The target, a HepT family RNase toxin from a clostridial type VII toxin-antitoxin system: MLKGAAERYLQLCIETCINIGSRIISLEQFTKNISVPETYADVFEILKDIGLIDEEFSKNLKNMAKFRNKLVHMYWELDDTIVYDIIKNNLGDVEEFMRISAEYIKNNSHM

The starting design, a 66-residue minibinder: MSEERRALVRDWLKAFLFIQKLRFRELGRTREQVVRITVSYFEDLDEDELAEVEELAEEAVEEVFS

Predicted starting complex, target first:
């Protein structure tokens, strides 16, 4: 796998998960008194607070958001082995978040 | 569906497709398989909304795989 492409798609995956979370929060704010996220990590903490994800998974997703900052600022320090390990470890979290968010979308048909 | 739900679905589709790009060599999925799998996540939706999801999926595939 080309190094730059894998890092870019991993960064985009993480950013899009954050965007999904932010949109869910905005929709929930319509009917609830929910804090406005100030950081990427805040998004996943708030999703835990509203009950969409549990505390352990929220912690995993917050760590993923922090890693995204590393991808943006220090990508030249990442070798192929590190990138592969991160893809293996974080892609499962992304895929689980995708399943959870799809269920949210289906269950909120009157949004 | 509402514009807010469409935006959620669109972002969901982008994330899903980025995952497919990362795992393409492992999974070996075609464009049609990717669209079908995407739609299967939403198959409980009514017929009109599912048609909208399919439309968004095809648009996202064109954007990401172009």
């Amino acid at each position: 796998m080309l190094k730059g492409a894998a890092e870019r798609y991993l960064q985009l995956c993480i950013e899009t998960c954050i965007n999904i979370g932010s949109r869910i929060i905005s929709l929930e704010q319509f009917t609830k008194n929910i804090s406005v996220p100030e950081t990427y990590a805040d998004v996943f903490e708030i999703l835990k607070d509203i009950g969409l994800i549990d505390e352990e998974f929220s912690k995993n997703l917050k760590n993923m958001a922090k890693f995204r900052n590393k991808l943006v600022h220090m990508y030249w320090e990442l070798d192929d082995t590190i990138v592969y390990d991160i893809i293996k470890n974080n892609l499962g979290d992304v895929e689980e978040f995708m399943r959870i968010s799809a269920e949210y979308i289906k269950n909120n048909s009157h949004m | 569906m509402s514009e807010e739900r469409r935006a959620l679905v669109r972002d969901w589709l982008k994330a899903f497709l980025f995952i497919q790009k990362l795992r393409f060599r492992e999974l070996g999925r075609t464009r049609e398989q990717v669209v079908r799998i995407t739609v299967s996540y939403f198959e409980d939706l009514d017929e009109d909304e599912l048609a909208e999801v399919e439309e968004l999926a095809e648009e996202a595939v064109e954007e990401v795989f172009s």

The site was a largely helical surface. The binder's first helix lay across target residues from A6 to L27 and from I87 to I105, a mostly hydrophobic patch bordered by the charged R23 and E95. The binder's second helix and the following loop met target A102, I105 and K106.

All structures and binding outcomes here came from computation, and none was measured. Each variant carried one binder mutation, made on the best design so far and compared with it.

## Variant 1: position 41

The first mutation was Y to W at position 41, in the second helix, where tyrosine touched target A102 and made a backbone hydrogen bond to K106. The modelled interaction got much stronger, and W41 was carried forward. Tryptophan lay against target R99 and A102, without that hydrogen bond. Its broader ring probably covered more surface, including the aliphatic stem of the arginine.

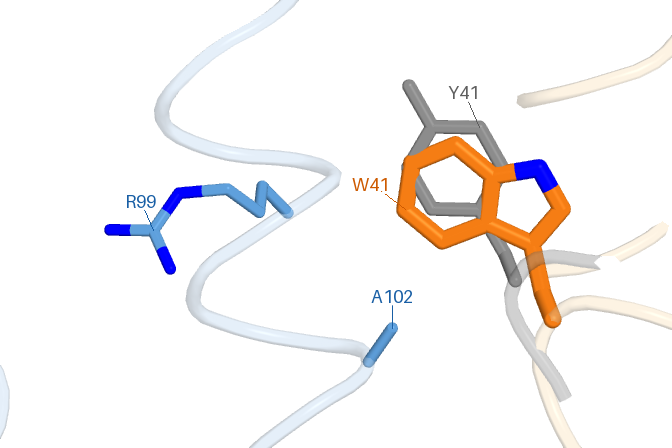
Y to W at position 41, with the old side chain gray, the new one orange, and target R99 and A102 blue. Here and below, any dashes link polar atoms that lie close in one sampled model; the text counts only contacts that most of the models share.

## Variant 2: position 42

Next door, phenylalanine rested on target A102 and I105. With F to L at position 42, the modelled interaction became much weaker. Leucine reached both residues, but binder W41 lost touch with A102. The larger ring may have supported its neighbour as well as filling space.

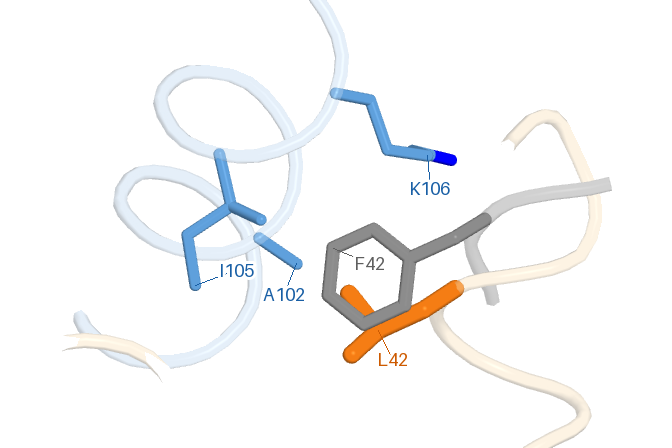
F to L at position 42, with target A102, I105 and K106.

## Variant 3: position 18

F to Y at position 18 added a hydroxyl to a first-helix ring that contacted target Y9, L12 and C13. The modelled interaction stayed about the same, so F18 remained. Tyrosine only grazed target Y9, and the contacts did not explain why this cost so little.

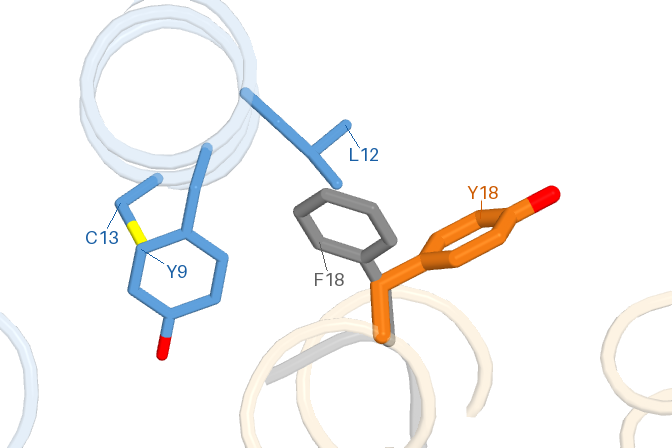
F to Y at position 18, with target Y9, L12 and C13.

## Variant 4: position 19

I to V at position 19 shortened a residue that touched target V94 and M98 and made a backbone hydrogen bond to Y9. The modelled interaction was essentially unchanged, and I19 stayed. Valine kept the bond and met target C13 and V94, so either branched hydrophobic residue seemed to fit.

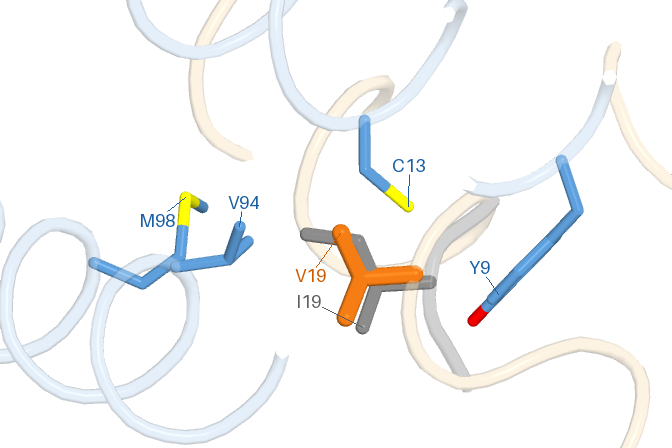
I to V at position 19, with target Y9, C13, V94 and M98.

## Variant 5: position 44

In the loop after the second helix, aspartate formed a salt bridge with target K106. D to E at position 44 made the modelled interaction stronger, and this variant became the best design so far. Glutamate kept the bridge and also lay against the lysine, probably thanks to its extra methylene. Binder L8 and W12 gained contact with target I20, and binder D11 with target T16.

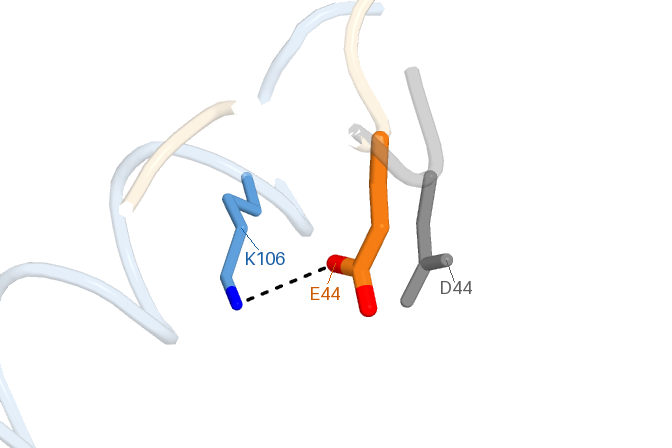
D to E at position 44, with target K106.

## Variant 6: position 5

R to T at position 5 replaced a first-helix arginine that hydrogen-bonded to the backbone of target I105 and N108 and leaned on I105 and S109. The modelled interaction got weaker. Threonine merely brushed target L27, N108, S109 and M111, and was probably too short to make the same bonds.

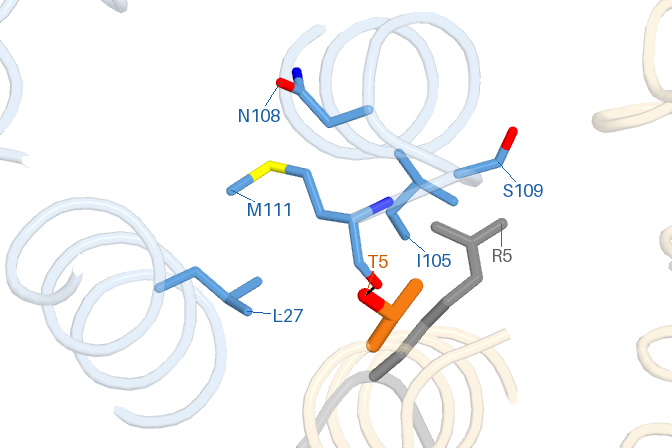
R to T at position 5, with target L27, I105, N108, S109 and M111.

## Variant 7: position 15

A to G at position 15 removed a methyl group that sat against target T16 and M98. The modelled interaction held roughly steady, and alanine was retained. Glycine hardly reached either residue, suggesting that the methyl contributed little.

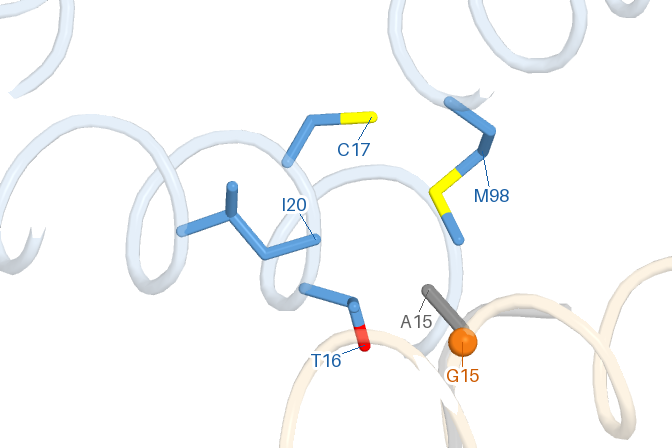
A to G at position 15, with target T16, C17, I20 and M98.

## Variant 8: position 7

Alanine in the first helix touched target R23. After A to Y at position 7, the modelled interaction was about as strong as before, and A7 stayed. Tyrosine also touched only R23, so its extra bulk probably pointed toward solvent.

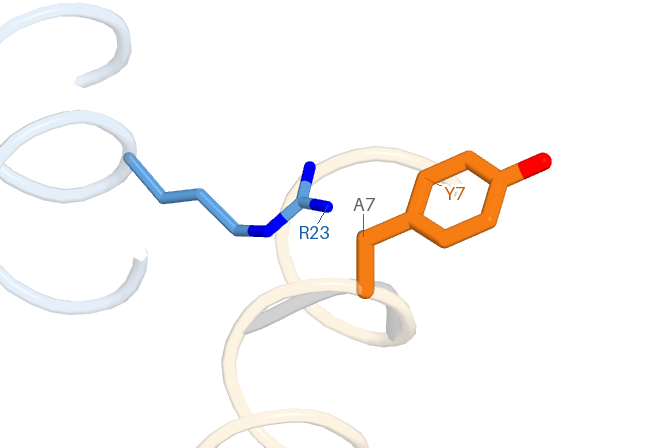
A to Y at position 7, with target R23.

## Variant 9: position 18

F to M at position 18 put a flexible chain in place of the ring beside target Y9, L12 and C13. The modelled interaction got much weaker. Methionine touched target Y9 and T16 and made a backbone hydrogen bond to Y9, while binder L22 lost target A6 and L10. Since tyrosine was tolerated, an aromatic shape probably mattered here.

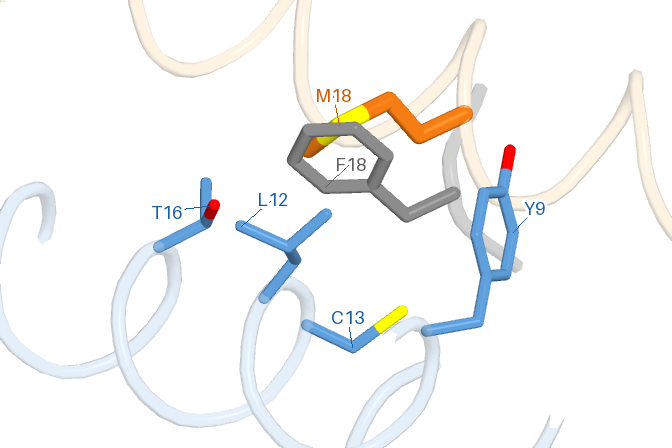
F to M at position 18, with target Y9, L12, C13 and T16.

## Variant 10: position 12

W to M at position 12 changed a first-helix residue that contacted target I20, M98, S101, A102 and I105, with hydrogen bonds to S101 and the M98 backbone. A much weaker modelled interaction followed. Methionine kept most of the packing but lost I105 and the hydrogen bonds. Tryptophan likely suited this spot by combining a broad surface with a ring NH donor.

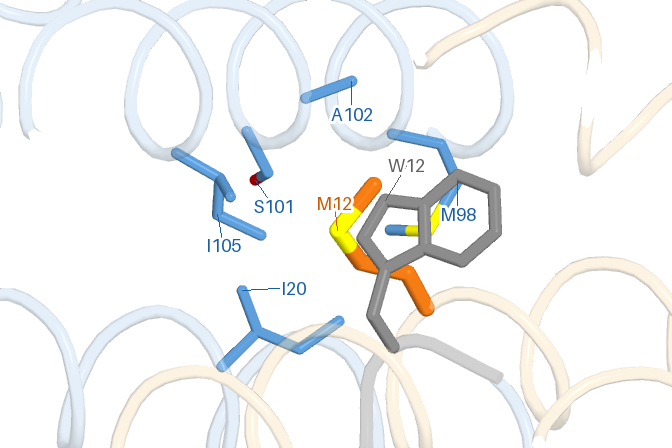
W to M at position 12, with target I20, M98, S101, A102 and I105.

## Variant 11: position 22

Late in the first helix, leucine nestled among target A6, Y9, L10, I87 and L91. L to F at position 22 left the modelled interaction weaker. Phenylalanine contacted only Y9, suggesting that its rigid ring could not settle into this hydrophobic pocket.

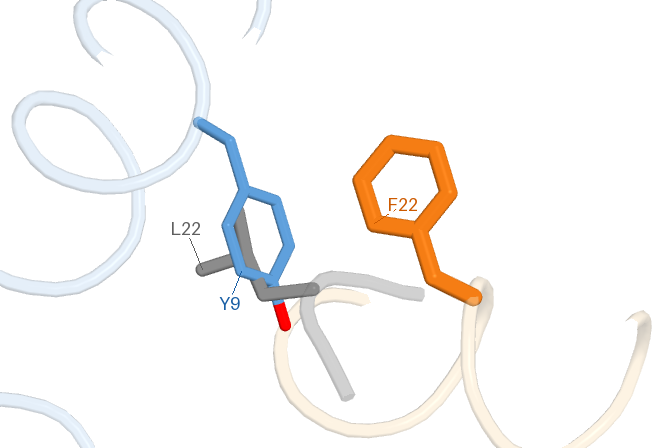
L to F at position 22, with target Y9 and the old binder superimposed on the new pose.

## Variant 12: position 5

R to E at position 5 reversed the charge of the residue bonded to the backbone of target I105 and N108. The modelled interaction became much weaker. Glutamate instead touched target H110 and hydrogen-bonded to its backbone. A carboxylate cannot donate hydrogen bonds to the exposed carbonyls at a helix end and may be repelled by them, which could explain a larger loss than with threonine.

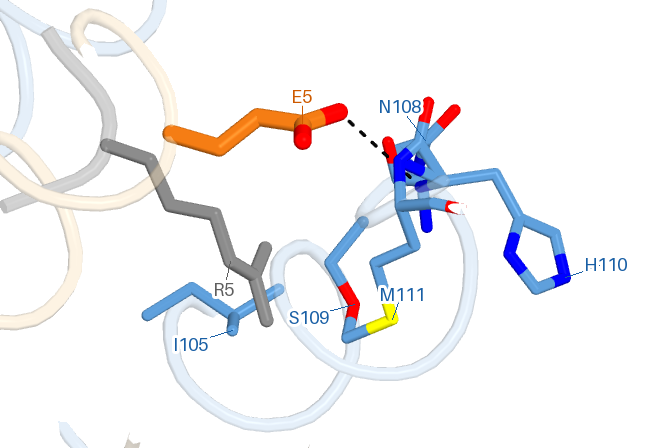
R to E at position 5, with target I105, N108, S109, H110 and M111.

## Variant 13: position 22

L to M at position 22 placed an unbranched chain in the pocket of target A6, Y9, L10, I87 and L91. The modelled interaction got much weaker. Methionine reached only Y9 and L10, and binder R25 lost its salt bridge with target E95. Together with the phenylalanine result, this suggested a need for leucine's shape as well as its hydrophobicity.

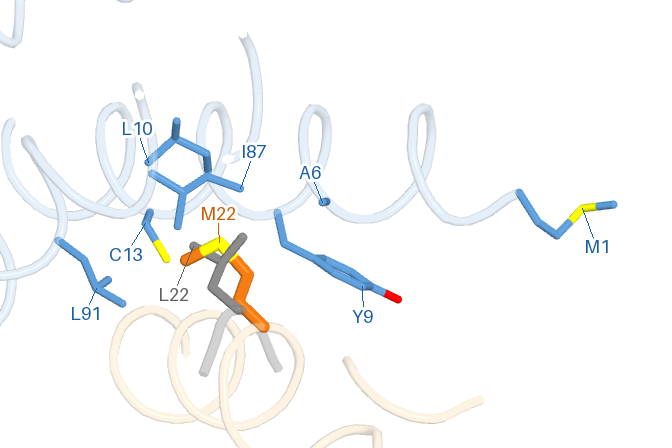
L to M at position 22, with target M1, A6, Y9, L10, C13, I87 and L91.

## Variant 14: position 64

V to A at position 64 trimmed a third-helix residue that only skimmed target Y9. The modelled interaction came out much weaker. Alanine made no lasting target contact, but so small a loss did not explain the result. Valine may have helped hold the binder's own helices together.

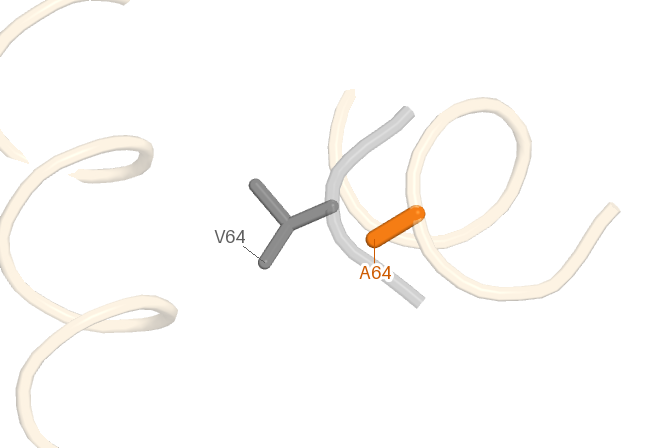
V to A at position 64, with no target residue near enough to show.

## Variant 15: position 42

F to L at position 42 was tried again, now with E44 present and the phenylalanine touching target A102, I105 and K106. Once more the modelled interaction got much weaker. Leucine kept only A102. Both results suggested that it was too small to replace the ring.

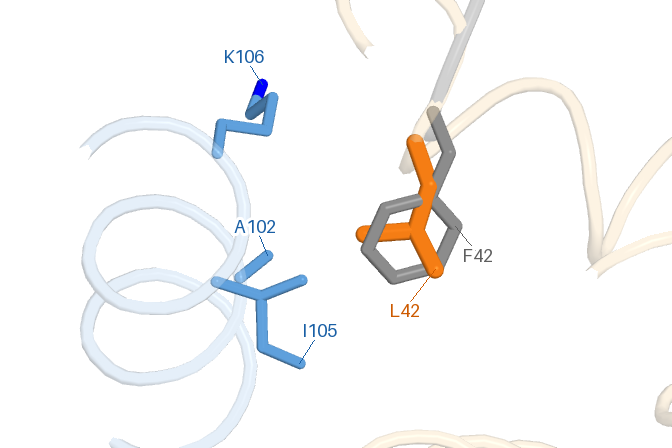
F to L at position 42 in the E44 design, with target A102, I105 and K106.

## Variant 16: position 5

R to S at position 5 exchanged the arginine bonded to target I105 and N108 for a small polar residue. The modelled interaction was weaker. Serine made only glancing contact with target L27 and N108. All three replacements here pointed to the value of arginine's reach and hydrogen-bond donors.

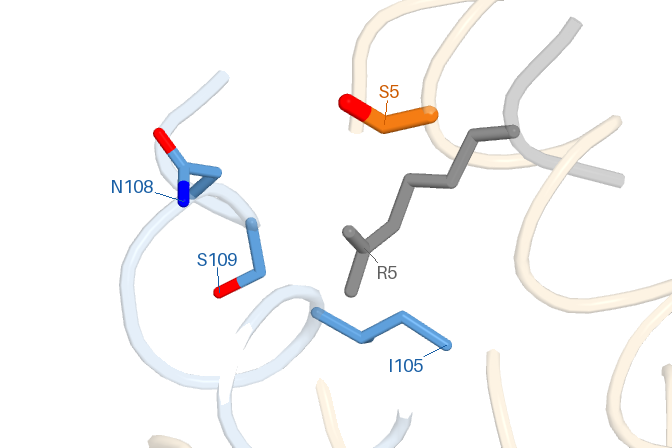
R to S at position 5, with target I105, N108 and S109.

## Variant 17: position 21

K to M at position 21 took the charge off a first-helix residue lying against target Y9. This made the modelled interaction much weaker. Methionine still touched Y9, but binder L22 lost target I87 and binder R25 lost its bridge to target E95. The lysine's charge may have helped position this end of the helix, though the contacts left the cause uncertain.

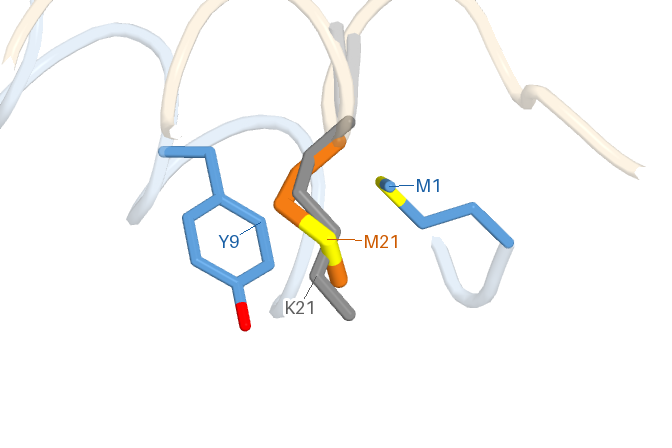
K to M at position 21, with target M1 and Y9.

## Variant 18: position 16

F to Y at position 16 altered a first-helix ring in marginal contact with target M98. The modelled interaction showed no real change, and F16 was kept. Tyrosine was just as distant, so its hydroxyl apparently added nothing at the interface.

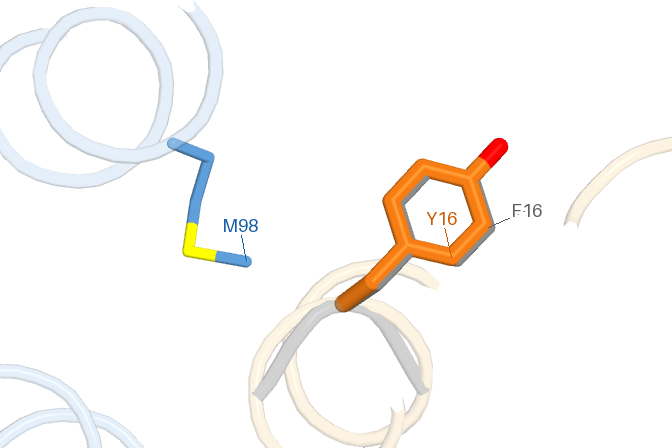
F to Y at position 16, with target M98.

## Variant 19: position 24

In the loop after the first helix, phenylalanine rested on target M1. With F to V at position 24, the modelled interaction got much weaker. Valine had no persistent target contact, and the links from binder L22 to target I87 and binder R25 to target E95 disappeared. The ring may have steadied this loop against the target.

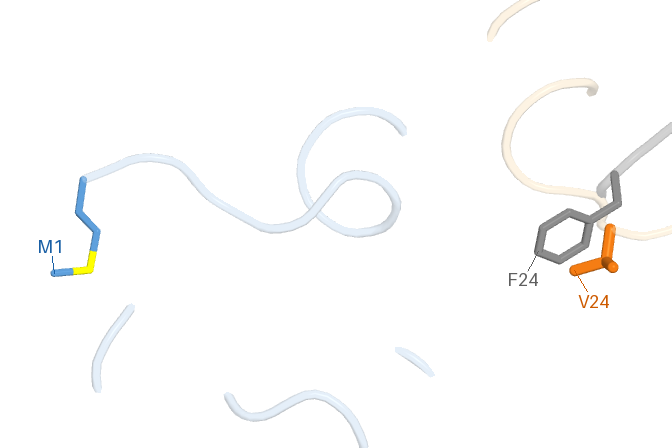
F to V at position 24, with target M1.

## The final design

The best design overall came from variant 5. It combined Y to W at position 41 with D to E at position 44, and its modelled interaction was much stronger than that of the starting design, with a confidently predicted interface.

Its sequence: MSEERRALVRDWLKAFLFIQKLRFRELGRTREQVVRITVSWFEELDEDELAEVEELAEEAVEEVFS

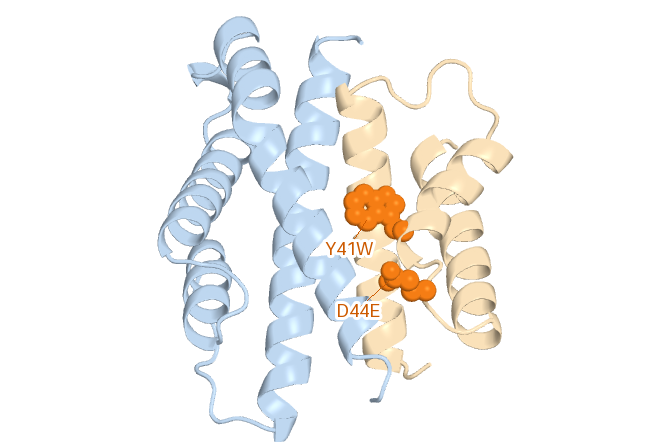
The final complex, with the target pale blue, the binder pale orange and the side chains changed from the start as orange spheres.

## What this target wants from a binder

The predictions favored large aromatic side chains along the target helix running from M98 to K106: tryptophan at binder positions 12 and 41, and phenylalanine at 42. Around target Y9, they favored an aromatic ring at binder position 18 and leucine at 22, supported by lysine at 21 and phenylalanine at 24. Near the target's C-terminus, they favored arginine at binder position 5 for backbone hydrogen bonds, and glutamate over aspartate at 44 to pair with target K106.

Binder positions 7, 15, 16 and 19 tolerated the single substitution tried at each, without predicted gain. The changes to avoid, by these predictions, were a short or acidic residue at 5, methionine at 12, 18, 21 or 22, a ring at 22, and smaller side chains at 24, 42 or 64, even though the last scarcely met the target.